# Design review: a minibinder for a DUF2087 protein

The target is a DUF2087 domain-containing protein from Nocardiopsaceae, and the starting design is a 64-residue minibinder with three helices.

Target: MPHPTQIVSSLADPDRLELYARVVGAGAGGLPAEEVRARGSRGRRDMSRLVEAGLVREEGDRLVCVPEVFSAALEEHRPVRRDPVDALFHEGRLSALPARRELRARVFARITDRFFAPGATYTEKQVNAALRSCCDDHSAMRRHLVDEGYLTRDDDGSAYRVVEA

Starting design: MTNEEFLEFLAKFSDDDDPTLKRLAERFFEYLDRVISNGDPDDAYALVEILHEIVIYVREAQKR

This is the structural model for those sequences.
């Protein structure tokens, strides 16, 4: 599996980063490889680099994103000082809300920091969309974040904001 | 492609006013700057984790 630094270096080139972004944006159906090859030797080189890094694979005549490469690289090269909160997330999703209050608070803080910028205002739909990417029950998590003081909601329920320290 | 152009490109696969994607990208470039400056392997791990979060978020949004 590629080392995390190899993944980072593979995306450090602006043209490769753009190609990777196009493959991600194409979704599960993938990006037509012909679009990349039509760009000549540069396109073929960039495609080869992303494939070698494990970020992309060829499926027939299309390029598809390989999101598993990130977790596989991290698991193989796992840091010595691992935050126990990280073990609760699998493929970016929270598997269960922990029973210990201290650990729950760290989960809430992690999710808030991941998705919500201090000073920004979010609609409930936007909060739900963010939380849906990491939680099966996004409505319950939204309620937890408000109840535990990580987000505030306006009196009329129209807007959410990060509680700033 | 600049970092800002990358954010703009990904944003076309979500709403124009997607502040969550903006937040994820801000974190990505913050850690990218730290990797360049410090070379600490922990920063590279964090950067890869943020990339993973971005890809998951974008793919979840595409299910709509």
């Amino acid at each position: 599996m590629p080392h995390p630094t190899q993944i980072v270096s593979s995306l450090a080139d602006p043209d490769r980063l753009e190609l990777y972004a196009r493959v991600v944006g194409a979704g599960a159906g993938g990006l037509p490889a012909e679009e990349v090859r039509a760009r000549g030797s540069r396109g073929r080189r960039d495609m080869s680099r992303l494939v070698e890094a494990g970020l992309v694979r060829e499926e027939g005549d299309r390029l598809v994103c390989v999101p598993e490469v990130f977790s596989a690289a991290l698991e193989e090269h796992r840091p010595v000082r691992r935050d126990p909160v990280d073990a609760l997330f699998h493929e970016g999703r929270l598997s269960a809300l922990p029973a210990r209050r201290e650990l729950r608070a760290r989960v809430f803080a992690r999710i808030t920091d991941r998705f919500f910028a201090p000073g920004a205002t979010y609609t409930e739909k936007q909060v739900n969309a963010a939380l849906r990417s990491c939680c099966d029950d996004h409505s319950a998590m939204r309620r937890h974040l408000v109840d535990e003081g990580y987000l505030t909601r306006d009196d009329d329920g129209s807007a959410y904001r990060v509680v700033e320290a | 492609m600049t970092n800002e152009e990358f954010l703009e490109f990904l944003a076309k696969f979500s709403d124009d006013d997607d502040p969550t994607l903006k937040r994820l990208a801000e974190r990505f470039f913050e850690y990218l700057d730290r990797v360049i400056s410090n070379g600490d392997p922990d920063d590279a791990y964090a950067l890869v984790e943020i990339l993973h979060e971005i890809v998951i978020y974008v793919r979840e949004a595409q299910k709509r």

Helix 3 supplies most of the interface. Binder Val48, Leu51 and Val55 cover a hydrophobic patch around target Phe70, while binder Gln62 hydrogen-bonds to the target backbone. Helix 1 lies over target Leu17 and Ala21, and Arg23 of helix 2 forms a salt bridge with target Asp113. All structures and shifts in binding described here are computed, not measured.

## The middle of helix 3

The first variant changes binder His52, which touches target Phe70 and Glu91, to Gln. Its predicted engagement with the target remains steady. Gln keeps Phe70 and trades Glu91 for a hydrogen bond to target Ser71, apparently an even exchange. The starting design stays.

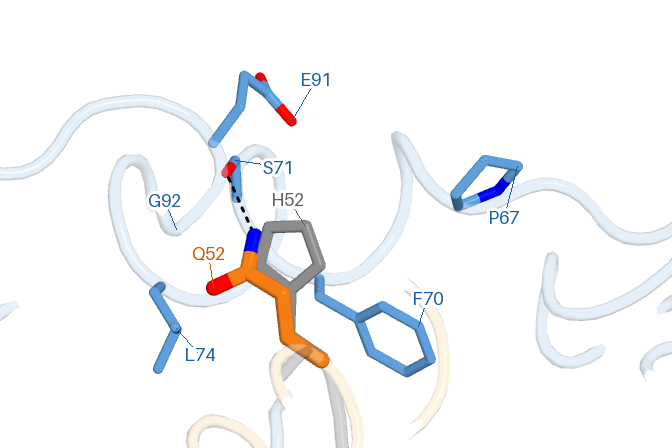
His52 to Gln near target Phe70, Ser71 and Glu91, with the old side chain gray, the new one orange and target residues blue. These views use one predicted model apiece and draw its polar contacts as dashes; only those that persist from model to model count as bonds in the text.

Binder Leu51, resting against target Leu11 and Phe70, changes to Met. According to the structural model, this increases binding, and the variant becomes the best design so far. Met retains those neighbors and adds target Tyr20, probably because its longer, flexible side chain reaches farther into the hydrophobic patch.

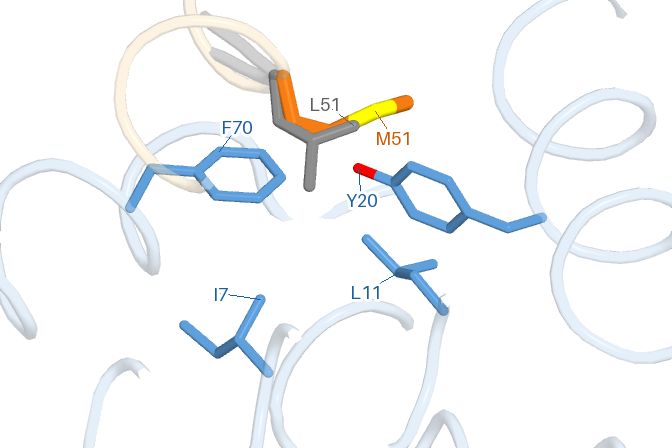
Leu51 to Met among target Ile7, Leu11, Tyr20 and Phe70.

With Met51 in place, binder Glu49 forms a salt bridge with target Arg78 but also sits near the negatively charged target Asp86. Glu49 to Gln appears to impair modelled binding and is dropped. Gln touches target Leu74 instead, and losing the salt bridge may cost more than relieving the repulsion saves.

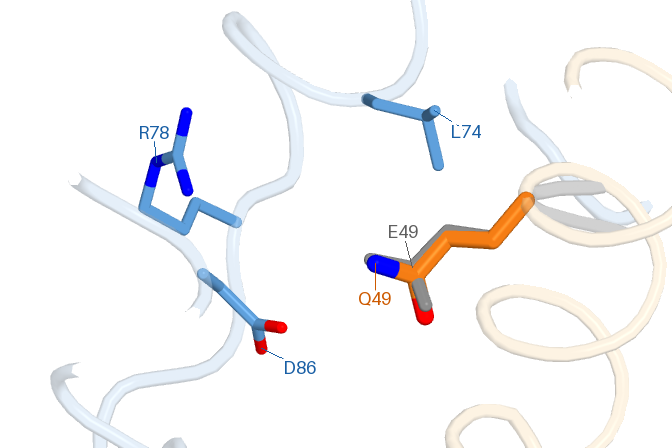
Glu49 to Gln beside target Leu74, Arg78 and Asp86.

## Facing the target's N-terminal helices

Binder Leu32, next to target Ala12, changes to Trp. The predicted verdict is neutral for binding, so Leu stays. The larger ring also reaches target Val8, but the added contact brings no evident benefit.

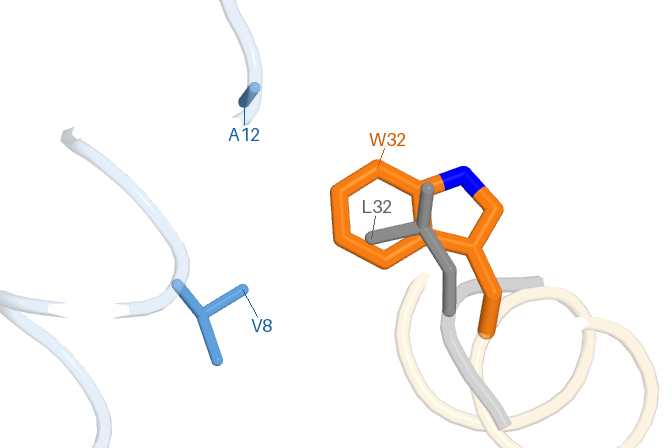
Leu32 to Trp near target Val8 and Ala12.

Binder Phe29, which leans on target Leu17, changes to Gln. Engagement is expected to hold steady, and the change is not kept. Gln makes no lasting target contact, suggesting that this ring is dispensable, perhaps because binder Phe6 and Phe28 also cover Leu17.

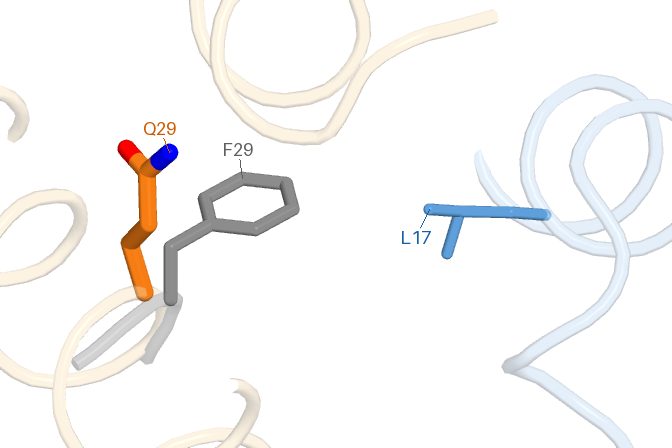
Phe29 to Gln beside target Leu17.

Binder Met51, in contact with target Leu11, Tyr20 and Phe70, changes to Ile. The model has binding decrease, so Met stays. The shorter, branched Ile loses Tyr20, which Leu also fails to reach, supporting the idea that length matters here. The salt bridge from binder Glu49 to target Arg78 disappears too.

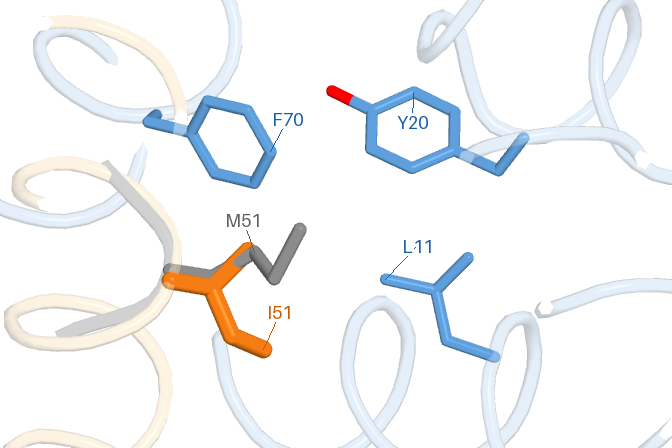
Met51 to Ile among target Leu11, Tyr20 and Phe70.

The next variant combines binder Phe13 to Leu, Arg27 to Lys and Phe29 to Tyr. Beforehand, Phe13 touches target Gly25, Arg27 grazes target Asp113 and Arg114, and Phe29 meets target Leu17. The combination appears to impair predicted binding and is set aside. Leu13 shifts to target Ala21, Lys27 pairs with Asp113 and touches Arg114, and Tyr29 leaves Leu17. Lost aromatic packing may outweigh the new salt bridge, though no change is isolated.

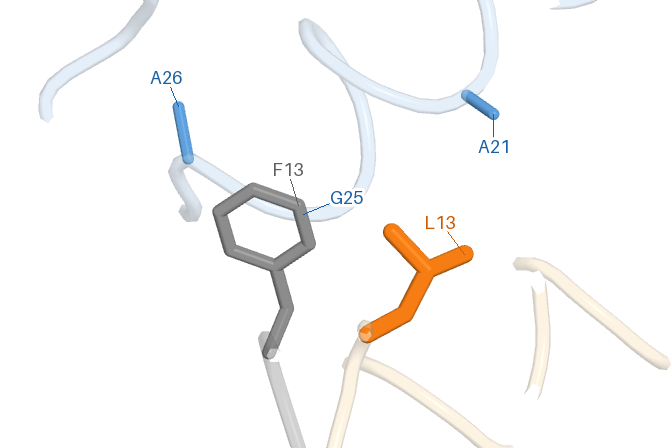
Phe13 to Leu near target Ala21, Gly25 and Ala26.

Binder Val48, nestled among target Pro4, Ile7, Phe70 and Leu74, changes to Lys. The computed verdict is strongly destabilizing for binding, and Val stays. The binder can no longer be placed reliably, probably because a long, charged side chain is costly to bury in this nonpolar pocket.

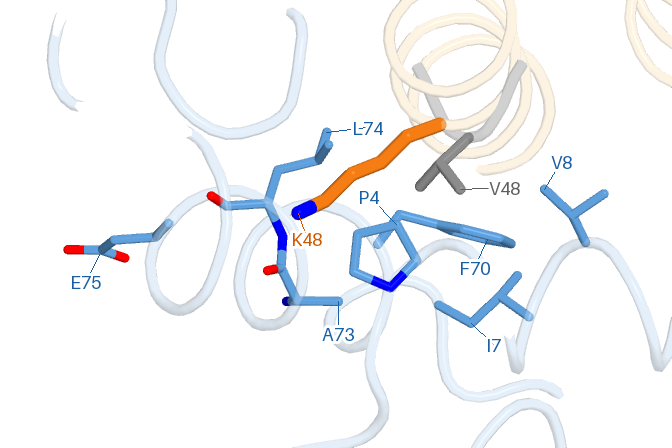
Val48 to Lys, laid onto the earlier design's pose, among target Pro4, Ile7, Phe70 and Leu74.

Binder Leu10 to Pro, Phe28 to Ile and Glu53 to Gly together replace residues touching target Ala21, Leu17 and Arg114, respectively. Predicted engagement fades sharply, and none is kept. No dependable bound arrangement emerges. Pro and Gly both tend to destabilize helices, so damage to the fold is plausible, but the individual effects cannot be separated.

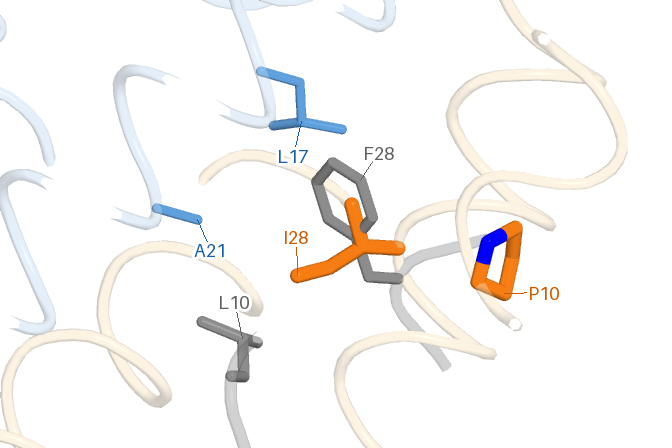
Phe28 to Ile and Leu10 to Pro near target Leu17 and Ala21.

## The end of helix 3 and other contacts

Binder Gln62, hydrogen-bonded to the backbone of target Val24 and Gly25, changes to Asn. In the structural model, binding decreases, so Gln stays. Asn only brushes target Val24, Gly25 and Gly27. It has the same amide but is one carbon shorter, probably too short to make the bonds.

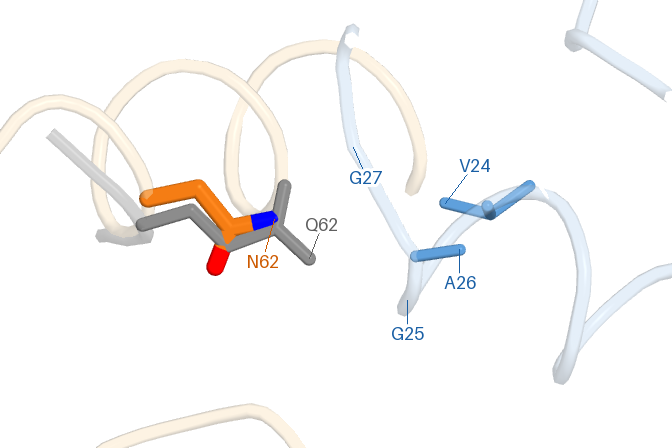
Gln62 to Asn beside target Val24, Gly25 and Gly27.

The same hydrogen-bonding Gln62 next changes to Val. This appears to impair computed binding and is also dropped. Val touches target Gly25, but its side chain cannot hydrogen-bond. Together, the two variants suggest that this position needs both reach and a polar tip.

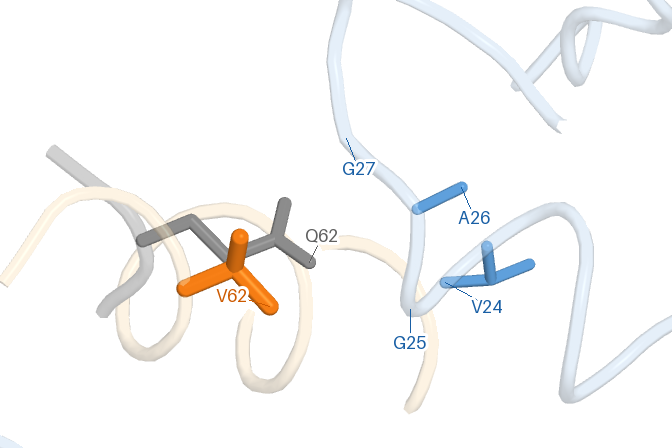
Gln62 to Val beside target Val24, Gly25 and Gly27.

Another variant joins binder Pro19 to His, Glu53 to Gln and Glu60 to Pro. Pro19 lies against target Tyr122 and Gln126, Glu53 against target Arg114, and Glu60 against target Arg132 and Ser133. The set is predicted to be strongly destabilizing for binding and is discarded. The model finds no convincing placement for the binder. Pro60 may disrupt helix 3, although the other changes could contribute.

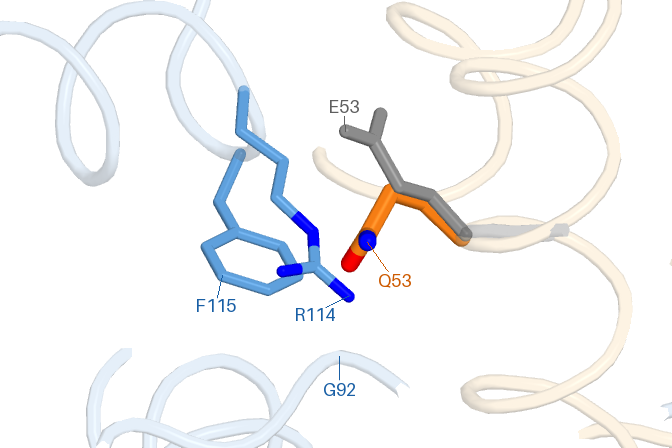
Glu53 to Gln, laid onto the earlier design's pose, near target Gly92, Arg114 and Phe115.

Binder Phe9 to Ala, His52 to Gln and Glu60 to Asp come next. Phe9 touches target Glu18, Ala21 and Arg22, His52 touches target Phe70 and hydrogen-bonds to target Glu91, and Glu60 meets target Arg132 and Ser133. Predicted engagement intensifies greatly, and all three changes join Met51 in the best design so far.

Ala9 makes only glancing contact, Gln52 hydrogen-bonds to target Ser71, and Asp60 forms a salt bridge with Arg132. Binder Arg27 also gains a salt bridge with target Asp113, and binder Leu10 reaches target Val24. The shorter Asp may position its charge better, while removing the Phe ring may let the binder settle differently. Gln52 alone is neutral in the starting design, so the gain probably involves the other changes, but neither is isolated.

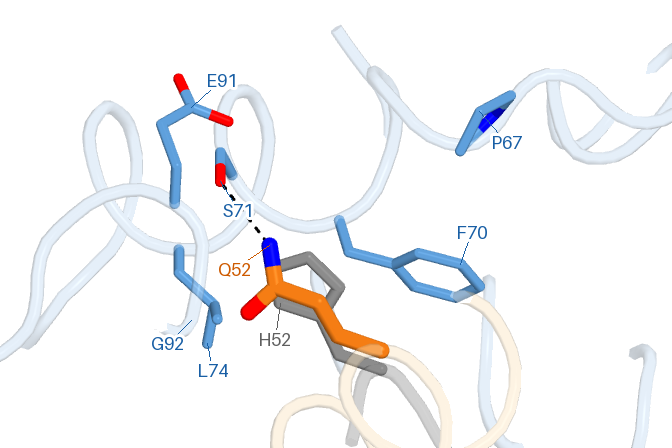
His52 to Gln near target Phe70, Ser71 and Glu91.

## Helix 2, its preceding loop and the neighboring helix 3

Binder Asp17, a loop residue with no lasting target contact, changes to Glu. According to the model, binding is unaffected, and Asp stays. Glu also remains clear of the target and preserves the charge, which probably explains the result.

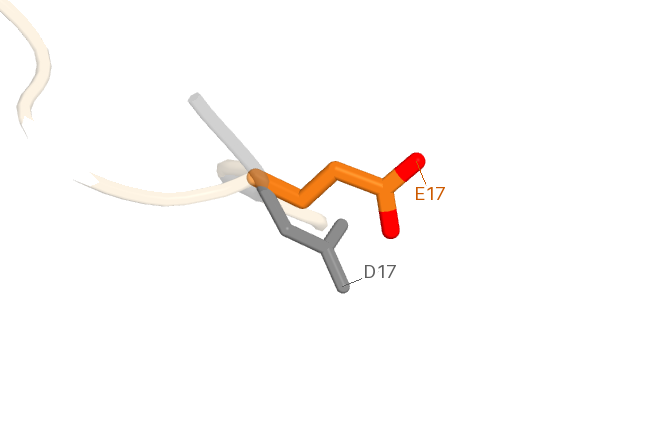
Asp17 to Glu, with no target residue close enough to draw.

Binder Arg27 to Leu, Leu47 to Ile and Glu53 to Leu are tried together. Arg27 pairs with target Asp113, Leu47 touches target Val8, and Glu53 touches target Arg114. The changes appear to have no effect on predicted binding and are not kept. Leu27 gives up the salt bridge for contact with Arg114, Ile47 keeps Val8, and Leu53 adds target Gly92 and Phe115. New nonpolar contact may offset the lost charge pair.

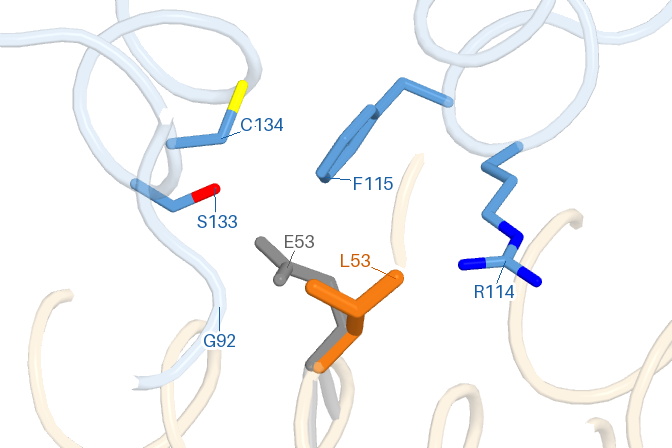
Glu53 to Leu near target Gly92, Arg114 and Phe115.

Binder Arg34, which has no consistent contact with the target, changes to Glu. The modelled verdict is destabilizing for binding, so Arg stays. Glu makes no consistent contact either, and the interface does not explain the loss. Reversing the charge might affect the binder's fold or longer-range electrostatics.

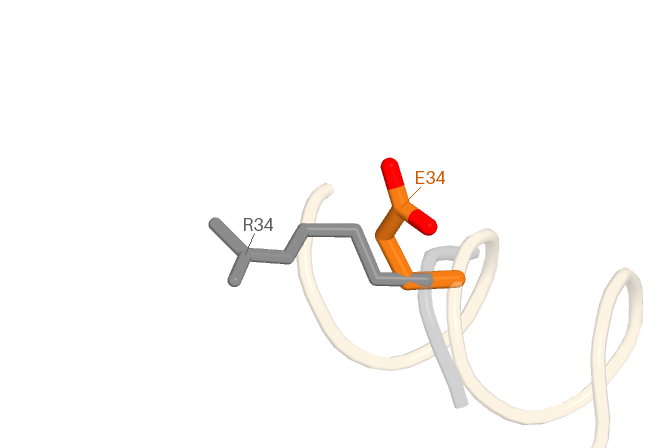
Arg34 to Glu, with no target residue near enough to show.

Binder Ile50 to Pro, Val55 to Glu and Tyr57 to Glu all fall in helix 3. Ile50 has no regular target partner, Val55 meets target Tyr20, Val24 and Phe70, and Tyr57 meets target Ala130 and Ser133. Engagement is expected to fade steeply, and the variant is dropped. The binder adopts a different pose, with Glu55 touching target Pro67 and Phe70 and hydrogen-bonding to target Ser71, while Pro50 and Glu57 lack stable contacts. A helix-breaking proline and new charges at packing positions are both plausible causes.

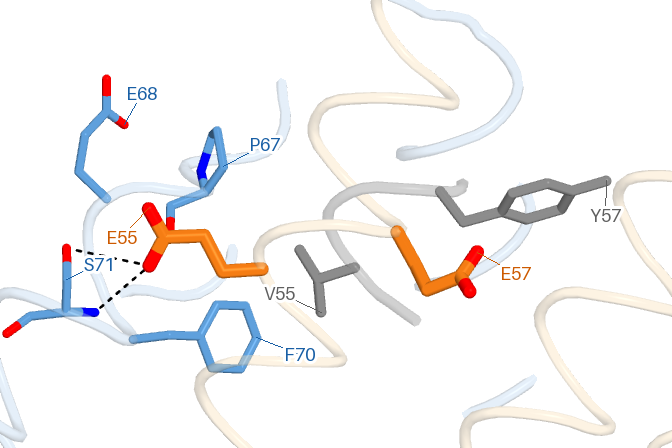
Val55 to Glu and Tyr57 to Glu, with the old binder laid onto the new pose, alongside target Pro67, Phe70 and Ser71.

Binder Glu53, against target Arg114, changes to His. The structural model leaves binding about the same, and Glu stays. Like Leu, His adds target Gly92 and Phe115. Meanwhile, binder Glu49 switches its salt bridge from target Arg78 to Arg110, so the contacts seem to rearrange without net benefit.

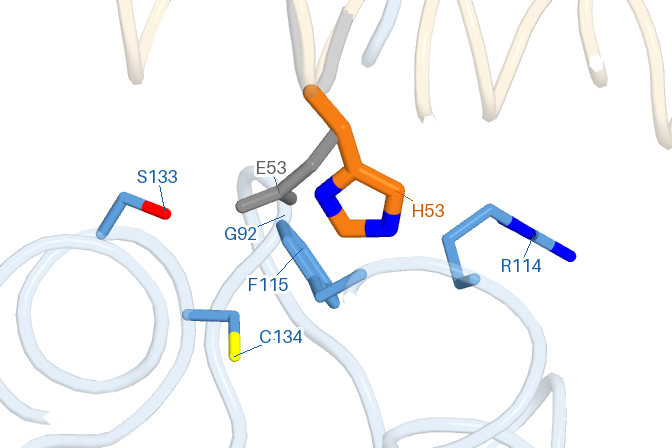
Glu53 to His near target Gly92, Arg114 and Phe115.

## The whole interface

The best design overall carries Phe9 to Ala, Leu51 to Met, His52 to Gln and Glu60 to Asp, and is predicted to bind far better than the starting design.

Final design: MTNEEFLEALAKFSDDDDPTLKRLAERFFEYLDRVISNGDPDDAYALVEIMQEIVIYVRDAQKR

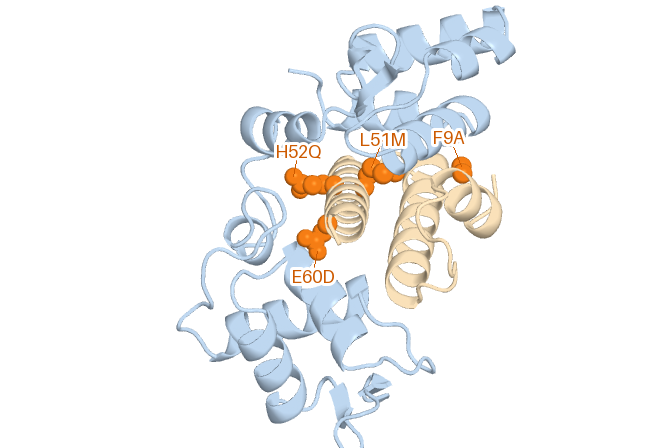
The final complex, with the target pale blue, the binder pale orange and side chains that differ from the start as orange spheres.

The predictions favor a helix 3 with a nonpolar face against the patch around target Phe70: compact Val at binder positions 48 and 55, and Met at 51 to reach target Tyr20. Around that core, they favor an acid at binder position 49 and the long amide of Gln62 for the backbone of target Val24 and Gly25. The best model also pairs binder Arg23 and Arg27 with target Asp113, though Arg23 is untested and Arg27 is replaceable in one combination. Binder Ala9, Gln52 and Asp60, the last paired with target Arg132, are supported as a set.

Extra contact at binder positions 32 and 53 brings no predicted gain. The predictions argue against Lys at 48, shorter side chains at 51 or 62, and charge reversal at 34. Proline within the helices and acids at 55 and 57 also look unfavorable, although that evidence comes only from combined changes.